User: The target is the Activator of Hsp90 ATPase homologue 1/2-like C-terminal domain-containing protein.

Target sequence: MSRTIQHTFFIPQPPEVVWEYLTDSELLSQWLMKNSFKPKLGYEFQFHTKPMPKVGFDGIVYCKVIELNKPHKLSYTWVGGMPGKKPNLDSVVTWTLKAIEGGTELYLEHAGFRGVKNLIGYLAMNSGWKKIGKRIQELIENQSHGNSAT

Starting nanobody, numbered sequentially along the chain: QVQLQESGGGLVMTGGSLRLSCAVSGRTSSIHIMAWFRQAPGKEREFVSGMTLDDGDSYSADSVKDRFTISRDKTKNTVYLQMNSLKPEDTAVYYCAAVRPDSPLEALFGPEELYWGQGTQVTVSS

In silico complex, binder last:
């Protein structure tokens, strides 16, 4: 089955605040990975983490910003991490922010890989993204408590 | 250490049903994903069906998704594979597998630790 990983998270902050956690390199590193991100269309950057040799991952994700529409949509390529051979198929991570009553609906889509060959990997990655999305949700909520209006 | 023991294999006619069981023991509290794989003679081991234990989400390979169902008995630490409408192409050794991702980040790149049972033979005769 060809599958796309999709998750939706609610964050009780406006999209402009949420956007900074996706596009400021230091904020992004607090919930995802150490990175060289800059918010510029076509910019090539990397995420860095521990190598995972058992799955053929050298610890580097090669990325290129392919869509940038502040504060609504950010998309970048996601290349690396899978064992065996040079990928013929680039995956893509897309974040979409929709203002809703009380905050932001943050939508994640990770697409461009075939579920048939990597179904156990898909299940693991789907679970991982779900938990990482909870991490950004908690991070923003914890930091927003210092901004109480009185 | 996690230990997995499959049972319920056997010989069955085309169109028949079998229910495989996987008894899970040892350090079960850190298992997040259970899955079934199969290996036919001369072929690579292939994914059949899997489930996330915390929320019960599951899916199966396209070739079996209308016929096979993975499930769990929380009270017995047991995972099942219900196999209906069996075909000769389903003949294989079926393996139970457990996945223990170390962290949510590491899960993004695939399972690092995979524990396997010894397998149970399923033979579907025409």
């Amino acid at each position: 089955m060809s599958r796309t990983i999709q998750h939706t998270f609610f964050i009780p902050q406006p999209p402009e605040v949420v956007w900074e956690y996706l596009t400021d390199s230091e904020l992004l590193s607090q919930w995802l990975m150490k990175n060289s991100f800059k918010p510029k269309l076509g910019y090539e950057f990397q995420f860095h983490t521990k190598p995972m040799p058992k799955v053929g991952f050298d610890g580097i994700v090669y990325c290129k910003v392919i869509e940038l529409n502040k504060p609504h949509k950010l998309s970048y390529t996601w290349v690396g991490g899978m064992p065996g051979k040079k990928p013929n198929l680039d995956s893509v991570v897309t974040w979409t922010l929709k203002a809703i009553e009380g905050g932001t609906e943050l939508y994640l889509e990770h697409a461009g890989f075939r579920g048939v060959k990597n179904l156990i990997g898909y299940l693991a990655m789907n679970s991982g993204w779900k938990k990482i999305g909870k991490r950004i949700q908690e991070l923003i909520e914890n930091q927003s408590h210092g901004n109480s209006a009185t | 250490q996690v230990q997995l023991q499959e049972s319920g294999g056997g010989l069955v006619m085309t169109g028949g049903s079998l229910r495989l069981s996987c008894a899970v023991s040892g350090r079960t509290s850190s298992i997040h994903i259970m899955a079934w794989f199969r290996q036919a003679p001369g072929k690579e081991r292939e994914f059949v069906s899997g489930m996330t234990l915390d929320d019960g989400d599951s899916y199966s390979a396209d070739s079996v998704k209308d016929r096979f169902t993975i499930s769990r008995d929380k009270t017995k630490n047991t995972v099942y594979l219900q196999m209906n409408s069996l075909k000769p192409e389903d003949t294989a050794v079926y393996y139970c597998a457990a996945v223990r991702p170390d962290s949510p980040l590491e899960a993004l790149f695939g399972p690092e630790e995979l524990y396997w049972g010894q397998g149970t033979q399923v033979t579907v005769s025409s």

Advisor: All structures and outcomes here come from computational prediction, and none is confirmed by experiment.

User: The first trial is A107S in the binder's CDR3. The alanine touches target A124 and shares a backbone hydrogen bond with M125. What does serine do?

Advisor: Computed binding goes up, and A107S enters the working design. Serine keeps the bond to M125 but loses the A124 contact. A small polar side chain seems acceptable against this helix, though the contacts don't explain the gain.

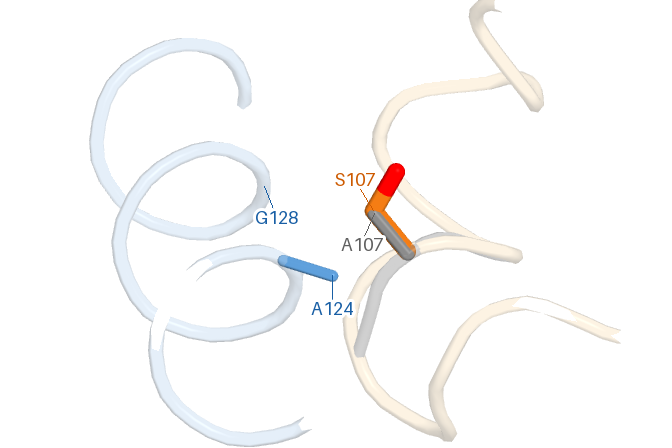
A107S beside target A124 and G128, with the old side chain gray, the new one orange and target residues blue. Here and below, any dashes link polar atoms that lie close in one sampled model; a bond that most other predictions lack is treated as absent in the text.

User: Binder V99, also in CDR3, rests against target I120. How does V99I fare?

Advisor: It is inferior by the score, so valine stays. Isoleucine still meets I120 and finds no new partner, which suggests its extra carbon adds only crowding.

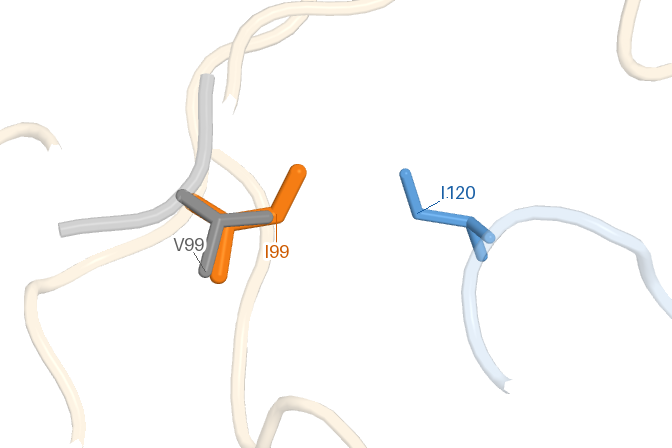
V99I with target I120.

User: What about E113L? That CDR3 glutamate forms a salt bridge with target K54.

Advisor: The predicted loss is large. Leucine makes no lasting contact with the target, while binder F109 loses T49 and binder E112 loses M52. The charge pair probably helps hold CDR3 against this target loop.

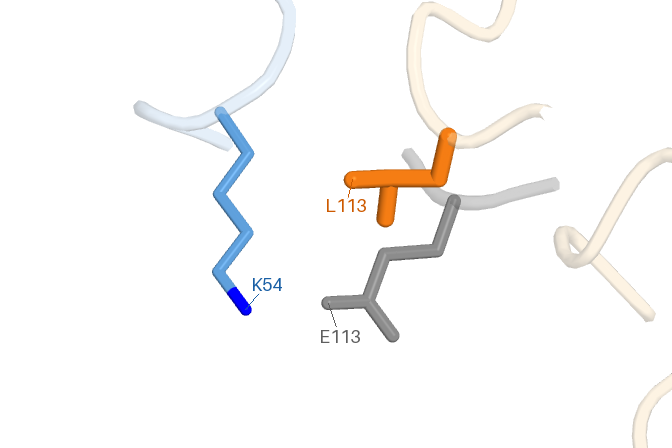
E113L with target K54.

User: Binder S107 has that backbone bond to target M125. What happens with S107T?

Advisor: Computed binding drops sharply. Threonine touches A124, but the hydrogen bond is gone. Alanine and serine both allow that bond, so threonine's branching likely pushes the backbones apart.

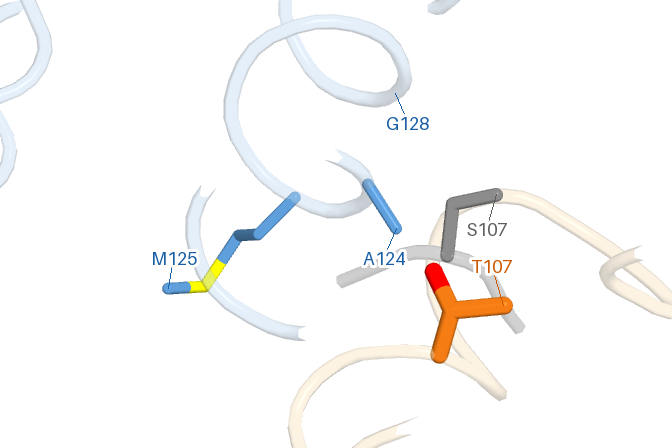
S107T near target A124, M125 and G128.

User: In the binder's CDR2, G50 only grazes target L123. What is predicted for G50W?

Advisor: It is expected to hurt badly. The variant has no reliable modelled placement on the target, so its contacts can't be read. This spot may have little room for a side chain.

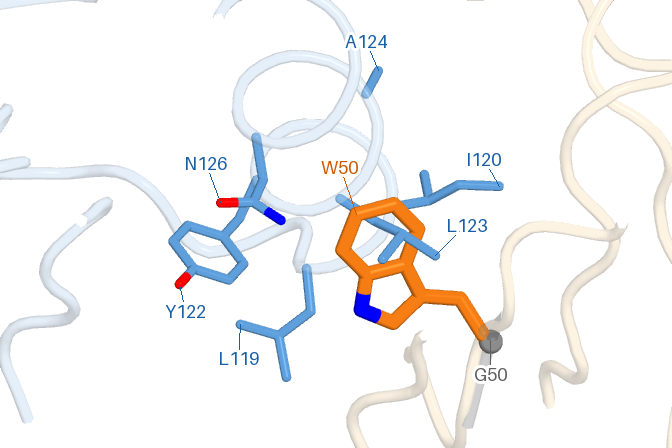
G50W laid onto the earlier design's pose, near target L119, I120, L123 and A124.

User: Binder F109 in CDR3 nestles among target M33, T49, M52, F57, V61 and W78. How does F109W compare?

Advisor: Tryptophan is predicted to be deleterious. It keeps F57 and V61 and reaches G80 and L89, and binder P111 picks up I120, but the ring leaves M33, T49, M52 and W78. The larger ring apparently sits differently in a hydrophobic pocket that suits phenylalanine.

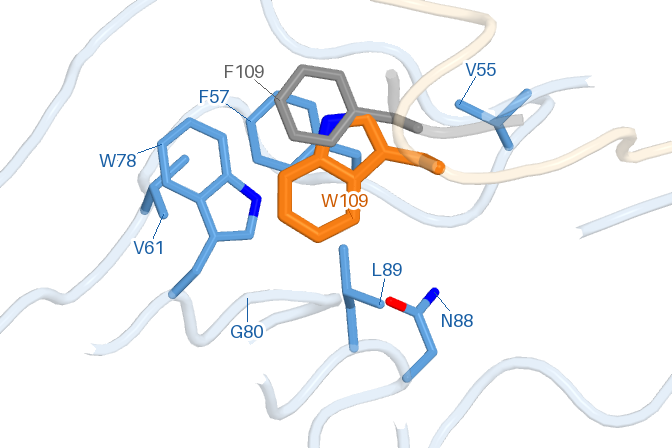
F109W among target F57, V61, W78, G80 and L89.

User: This trial pairs D54R with L108V. Binder D54 in CDR2 forms a salt bridge with target K131, and L108 in CDR3 lies against G128, W129 and I132. What is the outcome?

Advisor: Together they are far inferior by the score, and the complex can't be modelled with confidence. Arginine would put a positive charge near K131, and valine would shorten a hydrophobic anchor, but their effects can't be separated.

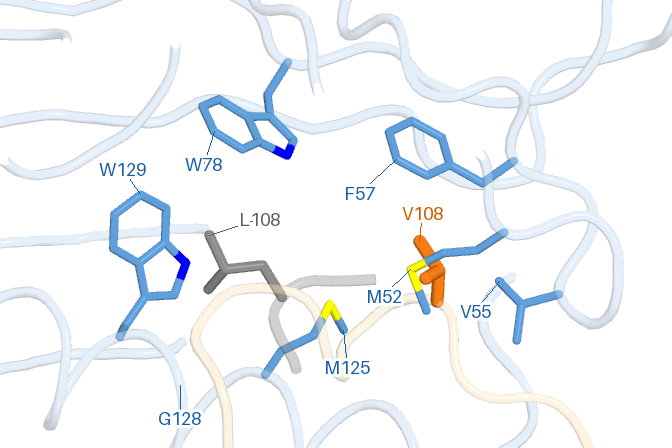
L108V laid onto the earlier design's pose, near target W78, M125, G128 and W129.

User: And P104R with G110S, both in CDR3? The proline contacts target K131 and I132, while the glycine just brushes M52, V55, A124 and M125.

Advisor: The pair brings a large predicted loss, with no dependable binding arrangement. Proline and glycine may both shape the loop, and arginine could be repelled by K131. Either mutation, or both, could be responsible.

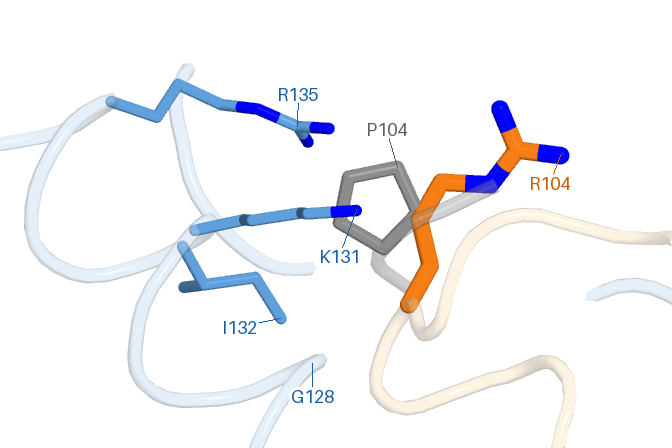
P104R laid onto the earlier design's pose, near target K131, I132 and R135.

User: What does L108A do alone, given the leucine's contacts with target G128, W129 and I132?

Advisor: Computed binding goes down. Alanine touches only M125. Binder T52 gains S127 and P104 trades K131 for G128, while S107 loses its backbone bond and F109 loses M33. The loop seems to shift without leucine's shape to seat it.

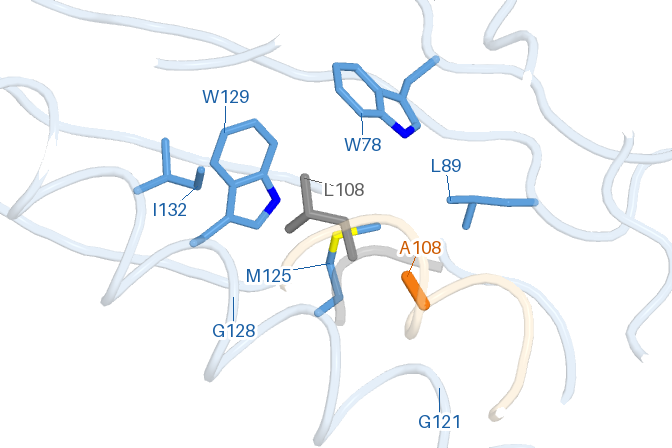
L108A near target M125, G128, W129 and I132.

User: And L108I, an isomer facing the same target residues?

Advisor: It is expected to hurt. Isoleucine keeps leucine's partners and adds W78, and binder P111 gains A124, but the salt bridge from binder E113 to K54 disappears. Shape probably matters here as well as size, so leucine stays.

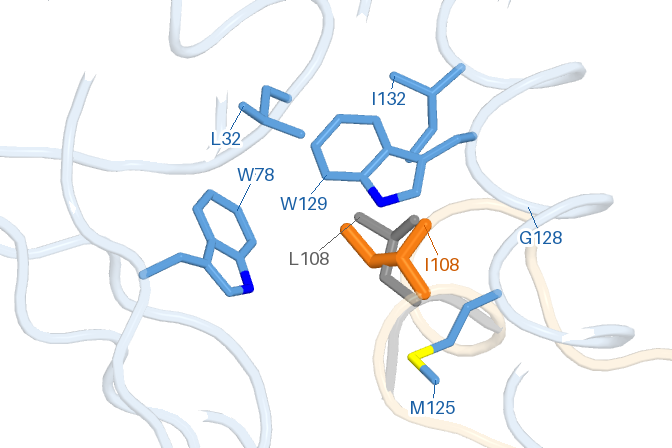
L108I among target W78, G128, W129 and I132.

User: Back at binder G50, with its faint contact to target L123, how does G50S do?

Advisor: It is predicted to be strongly deleterious. Serine hardly reaches L123 either, while binder V99 loses I120 and E112 loses M52. Since even a small side chain is costly, the position may need glycine's compactness or backbone freedom.

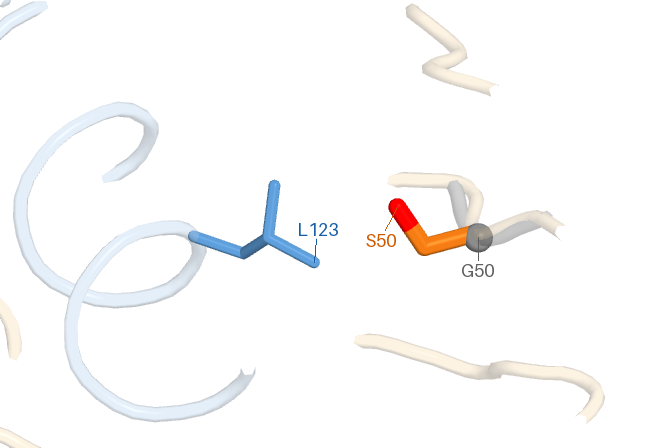
G50S beside target L123, with the old binder laid onto the new pose.

User: Binder D55 in CDR2 makes a salt bridge with target K130. What comes of D55E?

Advisor: The mutation is predicted to be neutral, and the working design keeps aspartate. Glutamate hydrogen-bonds to S127 and leans against K130 without the salt bridge, plausibly an even trade.

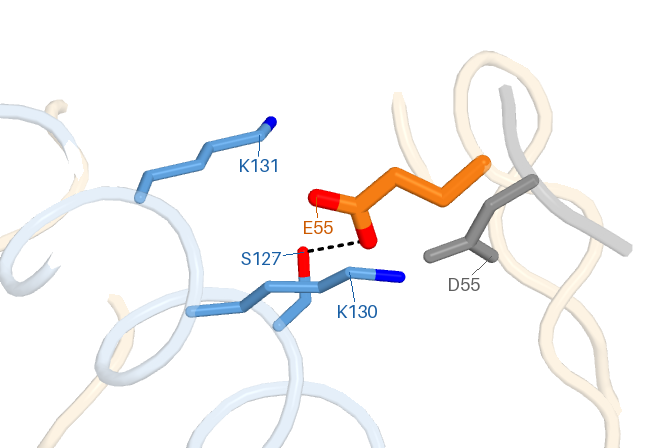
D55E near target S127, K130 and K131.

User: Binder L105 in CDR3 touches target M33. What about L105I?

Advisor: It is superior by the score and joins the working design. Isoleucine keeps M33 and adds L32, T49 and I132, while binder D57 gains a hydrogen bond to N126. Branching nearer the backbone seems to fit this largely hydrophobic patch better.

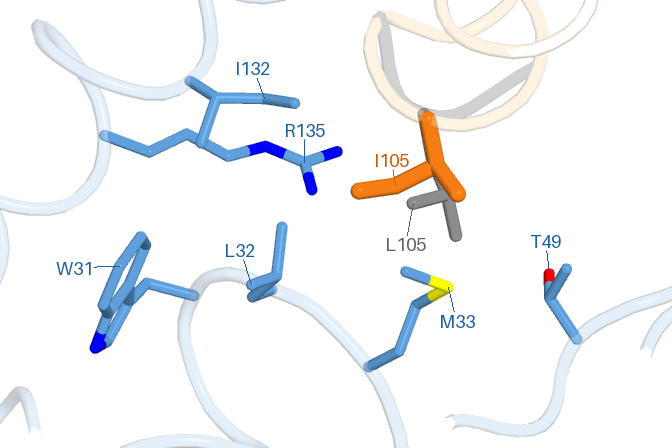
L105I among target L32, M33, T49 and I132.

User: With G50M, a flexible side chain replaces the glycine that skims target L123. How does that turn out?

Advisor: Computed binding falls steeply. Methionine contacts I120 and L123, and binder H32 gains K131, but binder I33 loses I120, D57 loses N126 and F109 loses L89. Any side chain here may disturb the surrounding fit, and glycine stays.

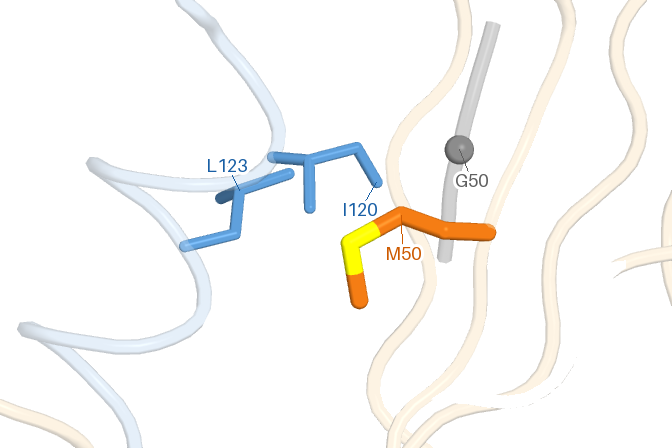
G50M with target I120 and L123.

User: Now Y59D comes with P101K. Binder Y59 in CDR2 lies against target L119 and L123, and P101 in CDR3 has no persistent target contact. What is the result?

Advisor: There is a large predicted gain, and both mutations are kept. D59 forms a salt bridge with target R3, as does binder D62, and the backbone of binder S60 hydrogen-bonds to it. Binder T52 gains L123, while L108 loses W78. K101 makes no lasting contact with the target. The acidic cluster around R3 is a plausible cause, but neither mutation is tested alone.

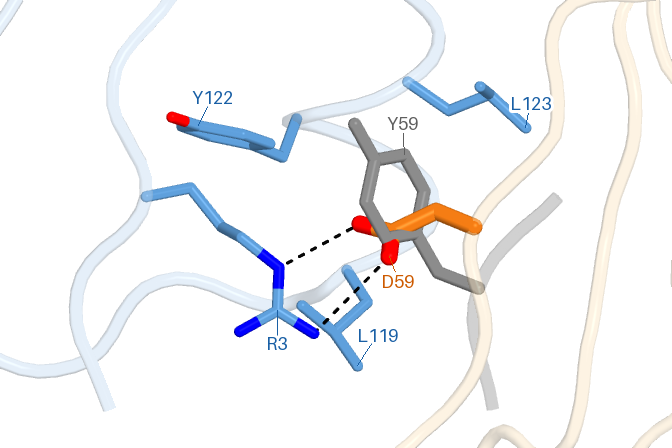
Y59D near target R3, L119 and L123.

User: Which design is best overall, and what does this target want from a binder?

Advisor: The best carries Y59D, P101K, L105I and A107S. It is far superior to the start by the score, with a confidently predicted interface.

Final sequence: QVQLQESGGGLVMTGGSLRLSCAVSGRTSSIHIMAWFRQAPGKEREFVSGMTLDDGDSDSADSVKDRFTISRDKTKNTVYLQMNSLKPEDTAVYYCAAVRKDSPIESLFGPEELYWGQGTQVTVSS

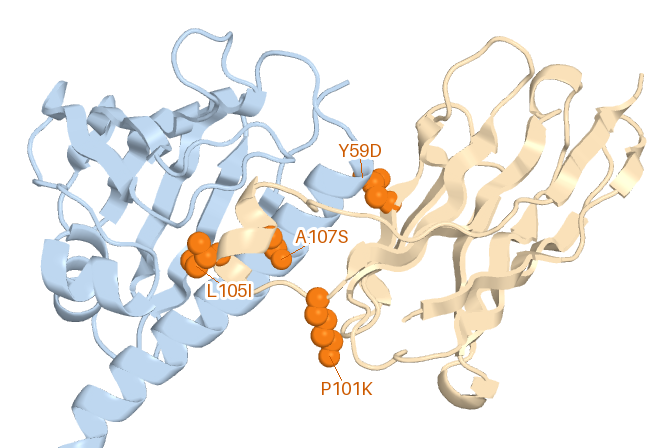
The final complex, with the target pale blue, the binder pale orange and side chains that differ from the start as orange spheres.

The predictions favor a closely fitted hydrophobic core in CDR3: binder F109 in the pocket around target F57, V61 and W78, L108 against W129 and I132, and I105 beside L32 and M33. Binder I33, F37, F47 and V99 cover target I120. Position 107 does best with serine, small enough to keep the backbone bond to M125.

Around that core, the predictions favor acidic binder residues facing basic target ones: E113 with K54, D54 with K131, D55 and D57 with K130, and D59 and D62 with R3. Of these, only E113 has its charge removed in isolation, and position 55 accepts either acid.

They disfavor replacing binder G50, branching at 107, enlarging V99 or F109, and shrinking or reshaping L108. Extra contacts at a mutated residue are not enough when interactions elsewhere are lost.